Interviewer: The surface this binder covers is a patch of strands, loops and a little helix on translation initiation factor 1A 1 from Halobacterium salinarum.

The target sequence is: MSDDGGGRKNLRMPEDDEVFAEVTDMLGANRVQVRCADGEERTARIPGRMQKRIWIREDDIVLVEPWDWQDDKADVTWRYEKSDADQLREEGHIE

The starting design, a helical minibinder of 83 residues, is: SEEERLIRRLARRKRRKAENPTDESYEELEAEDEDLYEKLRWDMEEARRKLSPAEMRAKAARLRRNSVRIIRRHLRRKAAEKQ

Predicted complex (target, then binder):
Amino acid sequence: MSDDGGGRKNLRMPEDDEVFAEVTDMLGANRVQVRCADGEERTARIPGRMQKRIWIREDDIVLVEPWDWQDDKADVTWRYEKSDADQLREEGHIE
Amino acid sequence: SEEERLIRRLARRKRRKAENPTDESYEELEAEDEDLYEKLRWDMEEARRKLSPAEMRAKAARLRRNSVRIIRRHLRRKAAEKQ
């Protein structure tokens, strides 16, 4: 069964153009600084559709999509709950 | 701005064949255009504070040349977020 505990084991994984990231600073105006798993630091935008649904805080684990034309910028595409982030660490996907 | 309007218009036209409809309605496309517009507006506002006028013109030209790819990627992202 792919969903043993109501979805806890089926964590969203990055698509080809996404990368795991940790929020390192809240910049205001729906922007955050992130440290990405590819070794880059980026300023990420929280898209309007996500602003209505989620609240991102310092130290959250997120997925980001770097911009095509400016690699030091990105959009946040997903925010992990704390328990899901802990599972990602246990499984070796993030530090 | 006129640059932002141009980018939005070109992206919608270049990635669409007139006879090949997307899987998005006009209302959904307009909402996604607004988010992309805000993204590009932020990019240009930050650049305006940091770049010379010549560098700004170069940046605007790069965005125009890449507009189709930018819009296509934005629309793929929306389709992938179906929860």

What does that surface offer?

Designer: The target's strands present R31, T43, R45, E65, K73 and D75, its loops carry D17, W67, D68, W69 and Q70, and a helix adds R49. All structures and outcomes here are computed rather than measured, so real binding may differ.

Interviewer: Take the start as the running best. What do K39→Q and D43→N do in the binder's third helix?

Designer: They give a predicted loss. Each trades a charge for a neutral amide, but neither the start nor this mutant has a reliable placement on the target, so contacts cannot explain it.

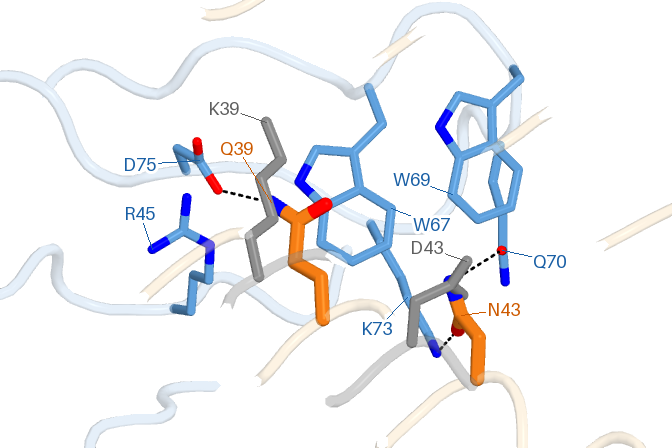
K39→Q and D43→N, with old side chains gray, new ones orange, and target R45, W67, W69, Q70, K73 and D75 blue. In every panel, a dashed line is a polar contact in that particular model; the text counts only contacts that most of the models share.

Interviewer: What about A18→M, E27→A and D43→E, in the first, second and third helices?

Designer: That is also a predicted loss. Binder position 18 grows, 27 loses its acid and 43 gets a longer one. The pose stays uncertain, and their effects cannot be separated.

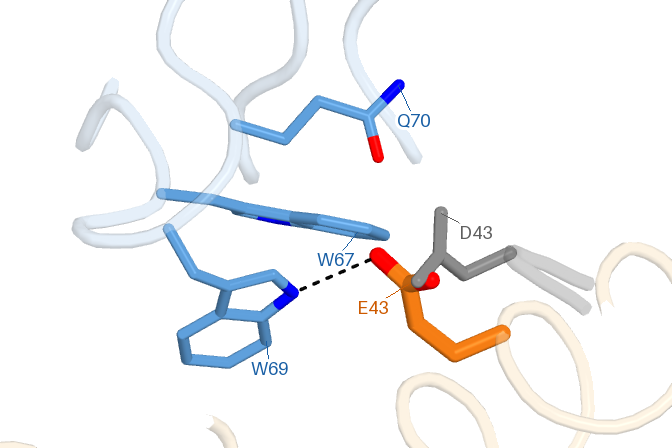
D43→E beside target W67, W69 and Q70.

Interviewer: And K39→I alone?

Designer: A loss is predicted. A branched hydrocarbon replaces a long, positive side chain, so lysine's reach or charge may matter, though there is no dependable pose to check.

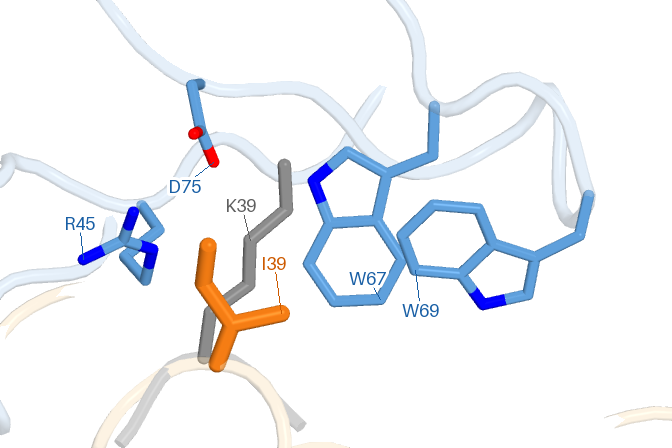
K39→I with target R45, W67, W69 and D75.

Interviewer: How do R69→H and R73→A fare in the fourth helix?

Designer: They come out as a predicted loss. Removing these arginines reduces the helix's positive charge, but the placement remains unresolved and neither replacement is tested alone.

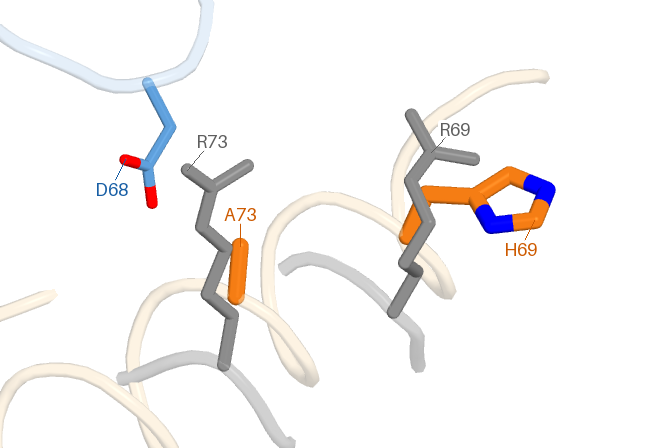
R73→A and R69→H near target D68, with the old binder laid onto the new pose.

Interviewer: Suppose K39→I comes with W42→E and R73→W.

Designer: The prediction is again a loss. The binder sheds positive charge, swaps an aromatic ring for an acid on its third helix and adds a ring on its fourth. No trustworthy contacts show which matters.

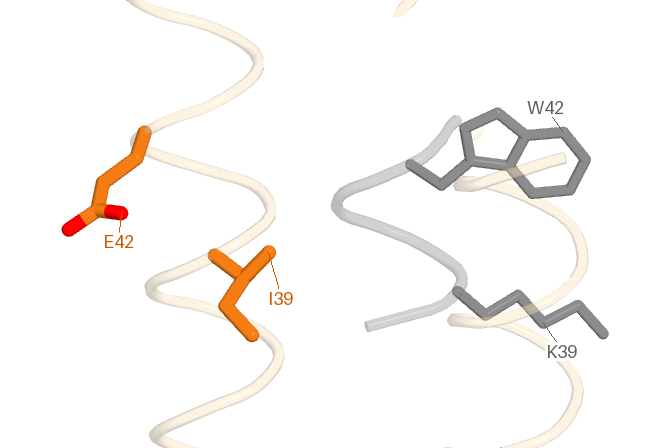
K39→I and W42→E, with the old binder laid onto the new pose and no target residue close enough to draw.

Interviewer: What happens with K39→A and H74→F?

Designer: Another predicted loss, so the start remains the running best. The lysine shrinks to a methyl group and a fourth-helix ring becomes nonpolar. With the docking unsettled, the cause is open.

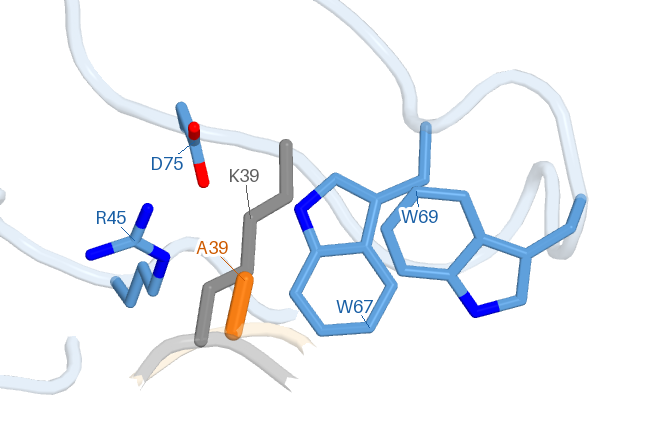
K39→A with target R45, W67, W69 and D75.

Interviewer: And L63→M, in the fourth helix?

Designer: This brings a predicted gain and becomes the running best. The binder now has a credible pose, with its M63 lying against target W69. A flexible, nonpolar side chain suits that broad ring, although without a reliable earlier pose the contacts don't say why it beats leucine here.

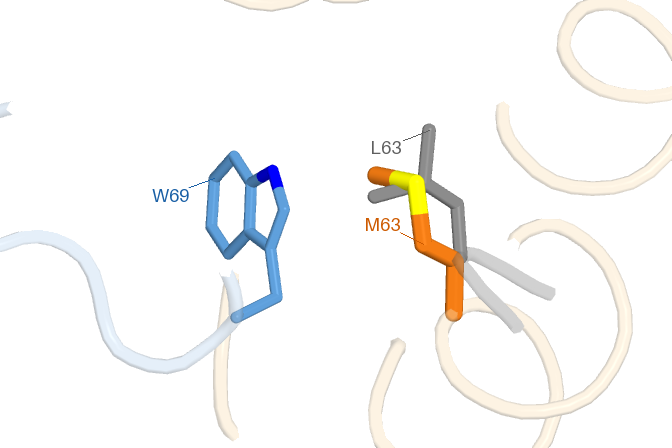
L63→M beside target W69.

Interviewer: On that background, what do R69→E, R77→A and K78→E do?

Designer: They cause a large predicted loss. In the running best, binder R69 forms a salt bridge with target D68, and binder R77 pairs with target E15, D17, E18 and E65, despite the target's positive R12 nearby. Binder K78 only grazes target R49. The mutant has no clear placement, plausibly because a more negative fourth helix suits those acids poorly, but no single replacement can be blamed.

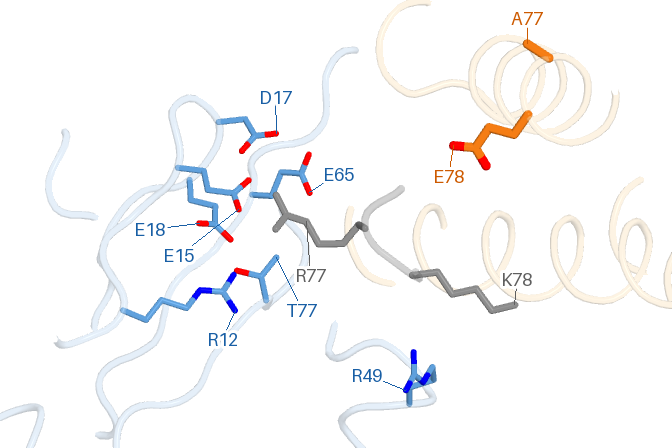
R77→A and K78→E laid onto the earlier pose, with target R12, E15, D17, E18, R49 and E65.

Interviewer: What about R73→M by itself?

Designer: The predicted loss is large. Binder R73 makes salt bridges with target D17, E65 and D68, and with methionine the pose becomes uncertain. Methionine keeps much of the length but has no charge, which suggests that this acidic patch needs a positive partner.

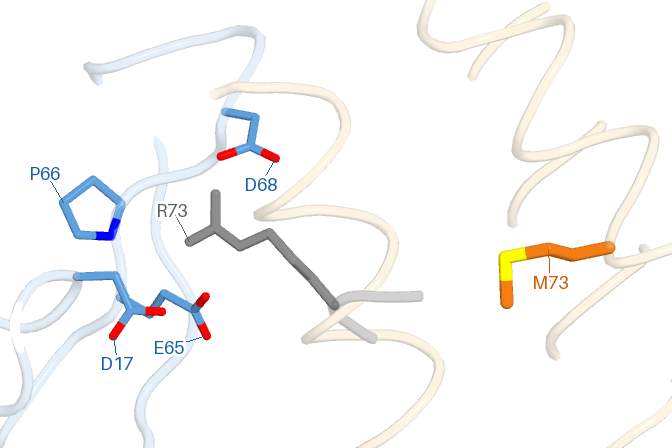
R73→M laid onto the earlier pose, with target D17, E65, P66 and D68.

Interviewer: And K59→L with R69→N, on the same helix?

Designer: That pair gives a large predicted loss too, and no dependable pose. Binder K59 only brushes target W69 and Q70, whereas binder R69 rests on target D68 and pairs with its charge. Losing that pairing is a reasonable explanation, though the leucine may contribute.

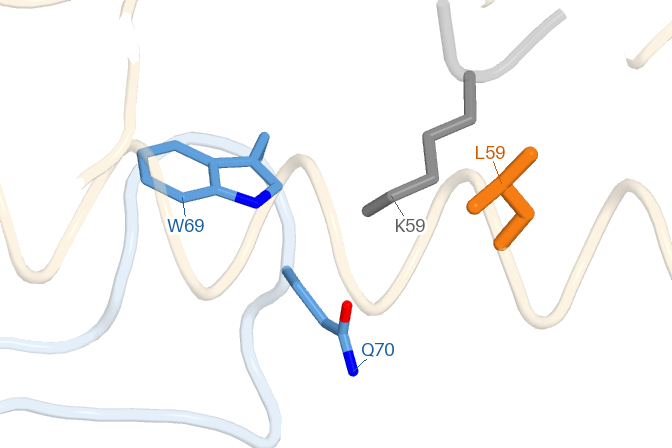
K59→L laid onto the earlier pose, near target W69 and Q70.

Interviewer: Back in the third helix, how does E46→M do?

Designer: It produces a large predicted loss. Binder E46 forms a salt bridge with K73 on a target strand. Methionine cannot supply that, and the mutant lacks a settled placement, so the negative charge appears important.

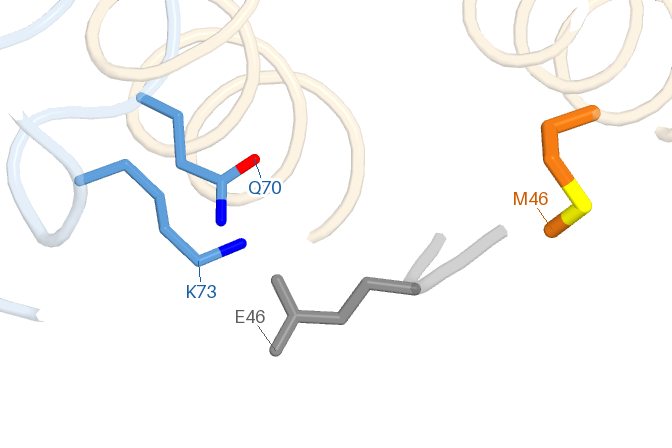
E46→M laid onto the earlier pose, with target Q70 and K73.

Interviewer: And E46→D?

Designer: A predicted gain, and it is carried forward alongside M63. Aspartate keeps the salt bridge to target K73 with a side chain one carbon shorter, perhaps holding the charge in place with less flexibility. Elsewhere, binder R69 stops packing against target D68, so the contacts alone don't account for the improvement.

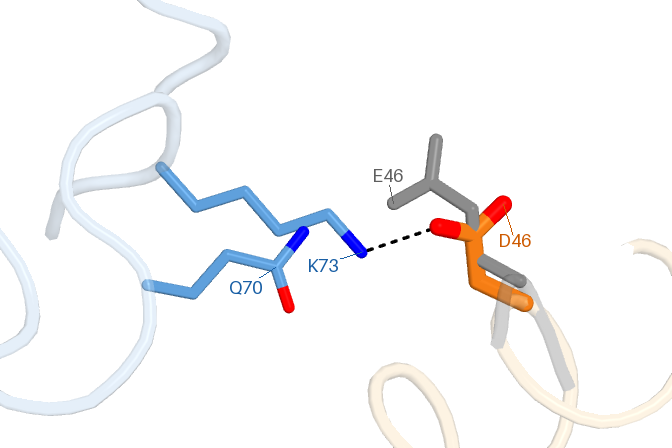
E46→D with target Q70 and K73.

Interviewer: What do K14→F and K17→V do in the first helix?

Designer: Together they give a large predicted gain and make the new running best. Neither lysine has a steady target contact, nor does the valine, but binder F14 now lies against target W69. Binder L36 also meets that ring, while binder D43 shifts its packing from there to target Q70. Binder D35 loses a hydrogen bond to the backbone of target G48 and nears the like-charged target D75, against which binder K39 stops packing. Better burial of the tryptophan may drive the gain, but the phenylalanine is not tested without the valine.

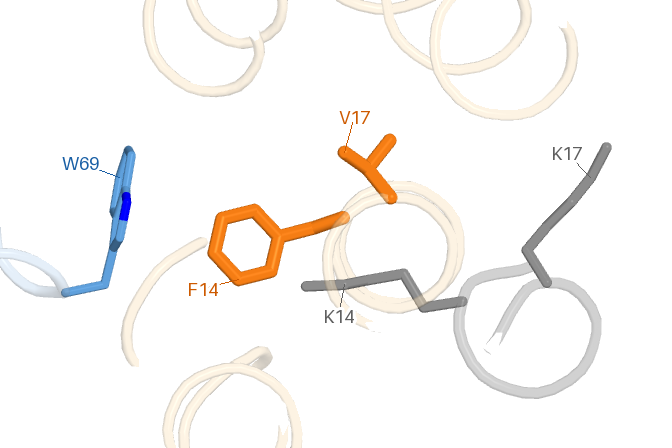
K14→F and K17→V with target W69, the old binder laid onto the new pose.

Interviewer: What if M63→L restores the leucine?

Designer: The prediction is essentially unchanged, so the running best keeps methionine. Either side chain sits against target W69. Binder L40 loses its contact with that ring, binder I70 leaves target D68, and binder R73 loses a hydrogen bond to the backbone of target P66, all at no evident cost. Methionine's earlier advantage seems to depend on the rest of the design.

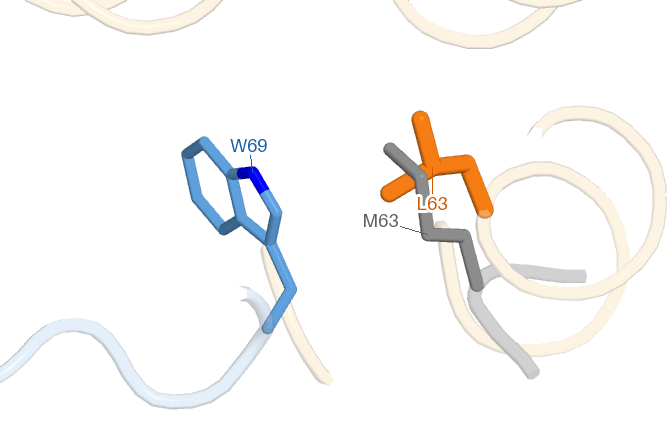
M63→L beside target W69.

Interviewer: And M63→L together with R77→K and K82→A?

Designer: This is a predicted gain, and all three enter the running best. Binder K77 keeps the arginine's salt bridges to target D17 and E65, while binder position 82 makes no lasting contact either way. The contacts lost with leucine alone are lost again, but binder E38 gains a salt bridge to target R45. Since M63→L alone is neutral, the benefit probably involves one or both of the other replacements.

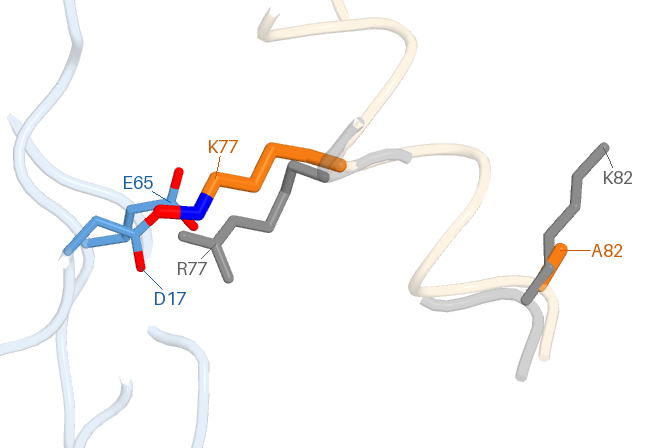
R77→K and K82→A with target D17 and E65.

Interviewer: How about L36→M in the third helix?

Designer: It comes out about level in the prediction and is not kept. Methionine rests on target W69 as leucine does, while binder K77 stops packing against target E65. Either nonpolar side chain seems adequate beside the ring.

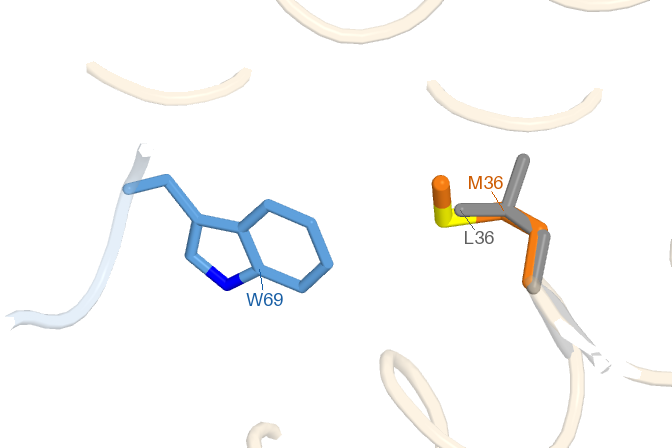
L36→M beside target W69.

Interviewer: And K39→S?

Designer: A large loss is predicted. Binder K39 stretches along target R45, W67 and W69 and forms a salt bridge with target D75, despite the like charge of that arginine. Serine hydrogen bonds to target R45 and still touches W67, but reaches neither W69 nor D75. Binder F14 also leaves target W69, and binder E38 loses its salt bridge. Binder R73 newly pairs with target D68 and binder D35 moves clear of target D75, apparently without compensating. Lysine probably matters for both length and charge, which fits the earlier losses whenever it is replaced.

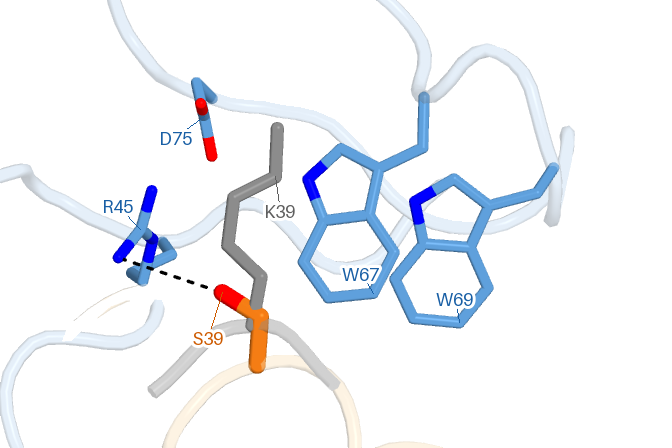
K39→S with target R45, W67, W69 and D75.

Interviewer: Which design is best overall?

Designer: The one carrying K14→F, K17→V, E46→D, R77→K and K82→A, with leucine back at 63. It shows a large predicted gain over the start, and its interface is modelled with confidence.

Its sequence is: SEEERLIRRLARRFRRVAENPTDESYEELEAEDEDLYEKLRWDMEDARRKLSPAEMRAKAARLRRNSVRIIRRHLRKKAAEAQ

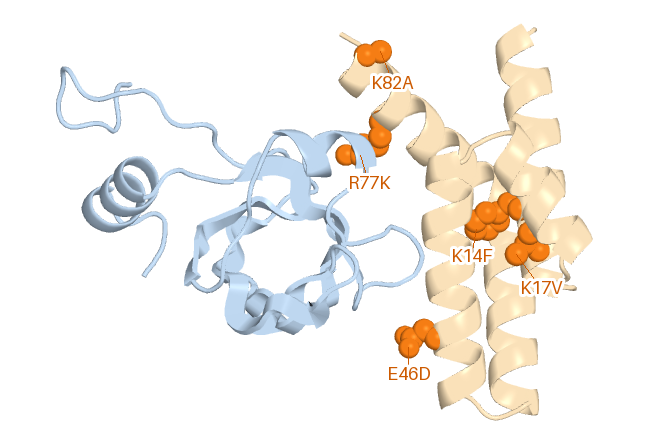
The whole final complex, with the target pale blue, the binder pale orange and side chains that differ from the start as orange spheres.

Interviewer: So what does this target want from a binder?

Designer: The predictions favor nonpolar side chains around target W69, supplied by binder F14, L36, L63 and I70, with methionine also tolerated at 36 and 63. Along the target's strands, they favor a lysine at binder 39 to reach target D75, and an acid at binder 46, preferably aspartate, for target K73. Binder W42 covers target R31, T43, R45, W67 and K73, and binder D43 also pairs with that lysine, though neither position is varied alone.

On the fourth helix, the predictions favor positive side chains at binder 69, 73 and 77, facing the acidic patch of target D17, E65 and D68. Above all, they argue against removing the charge at binder 39, 46 or 73, where even a single neutral replacement brings a predicted loss.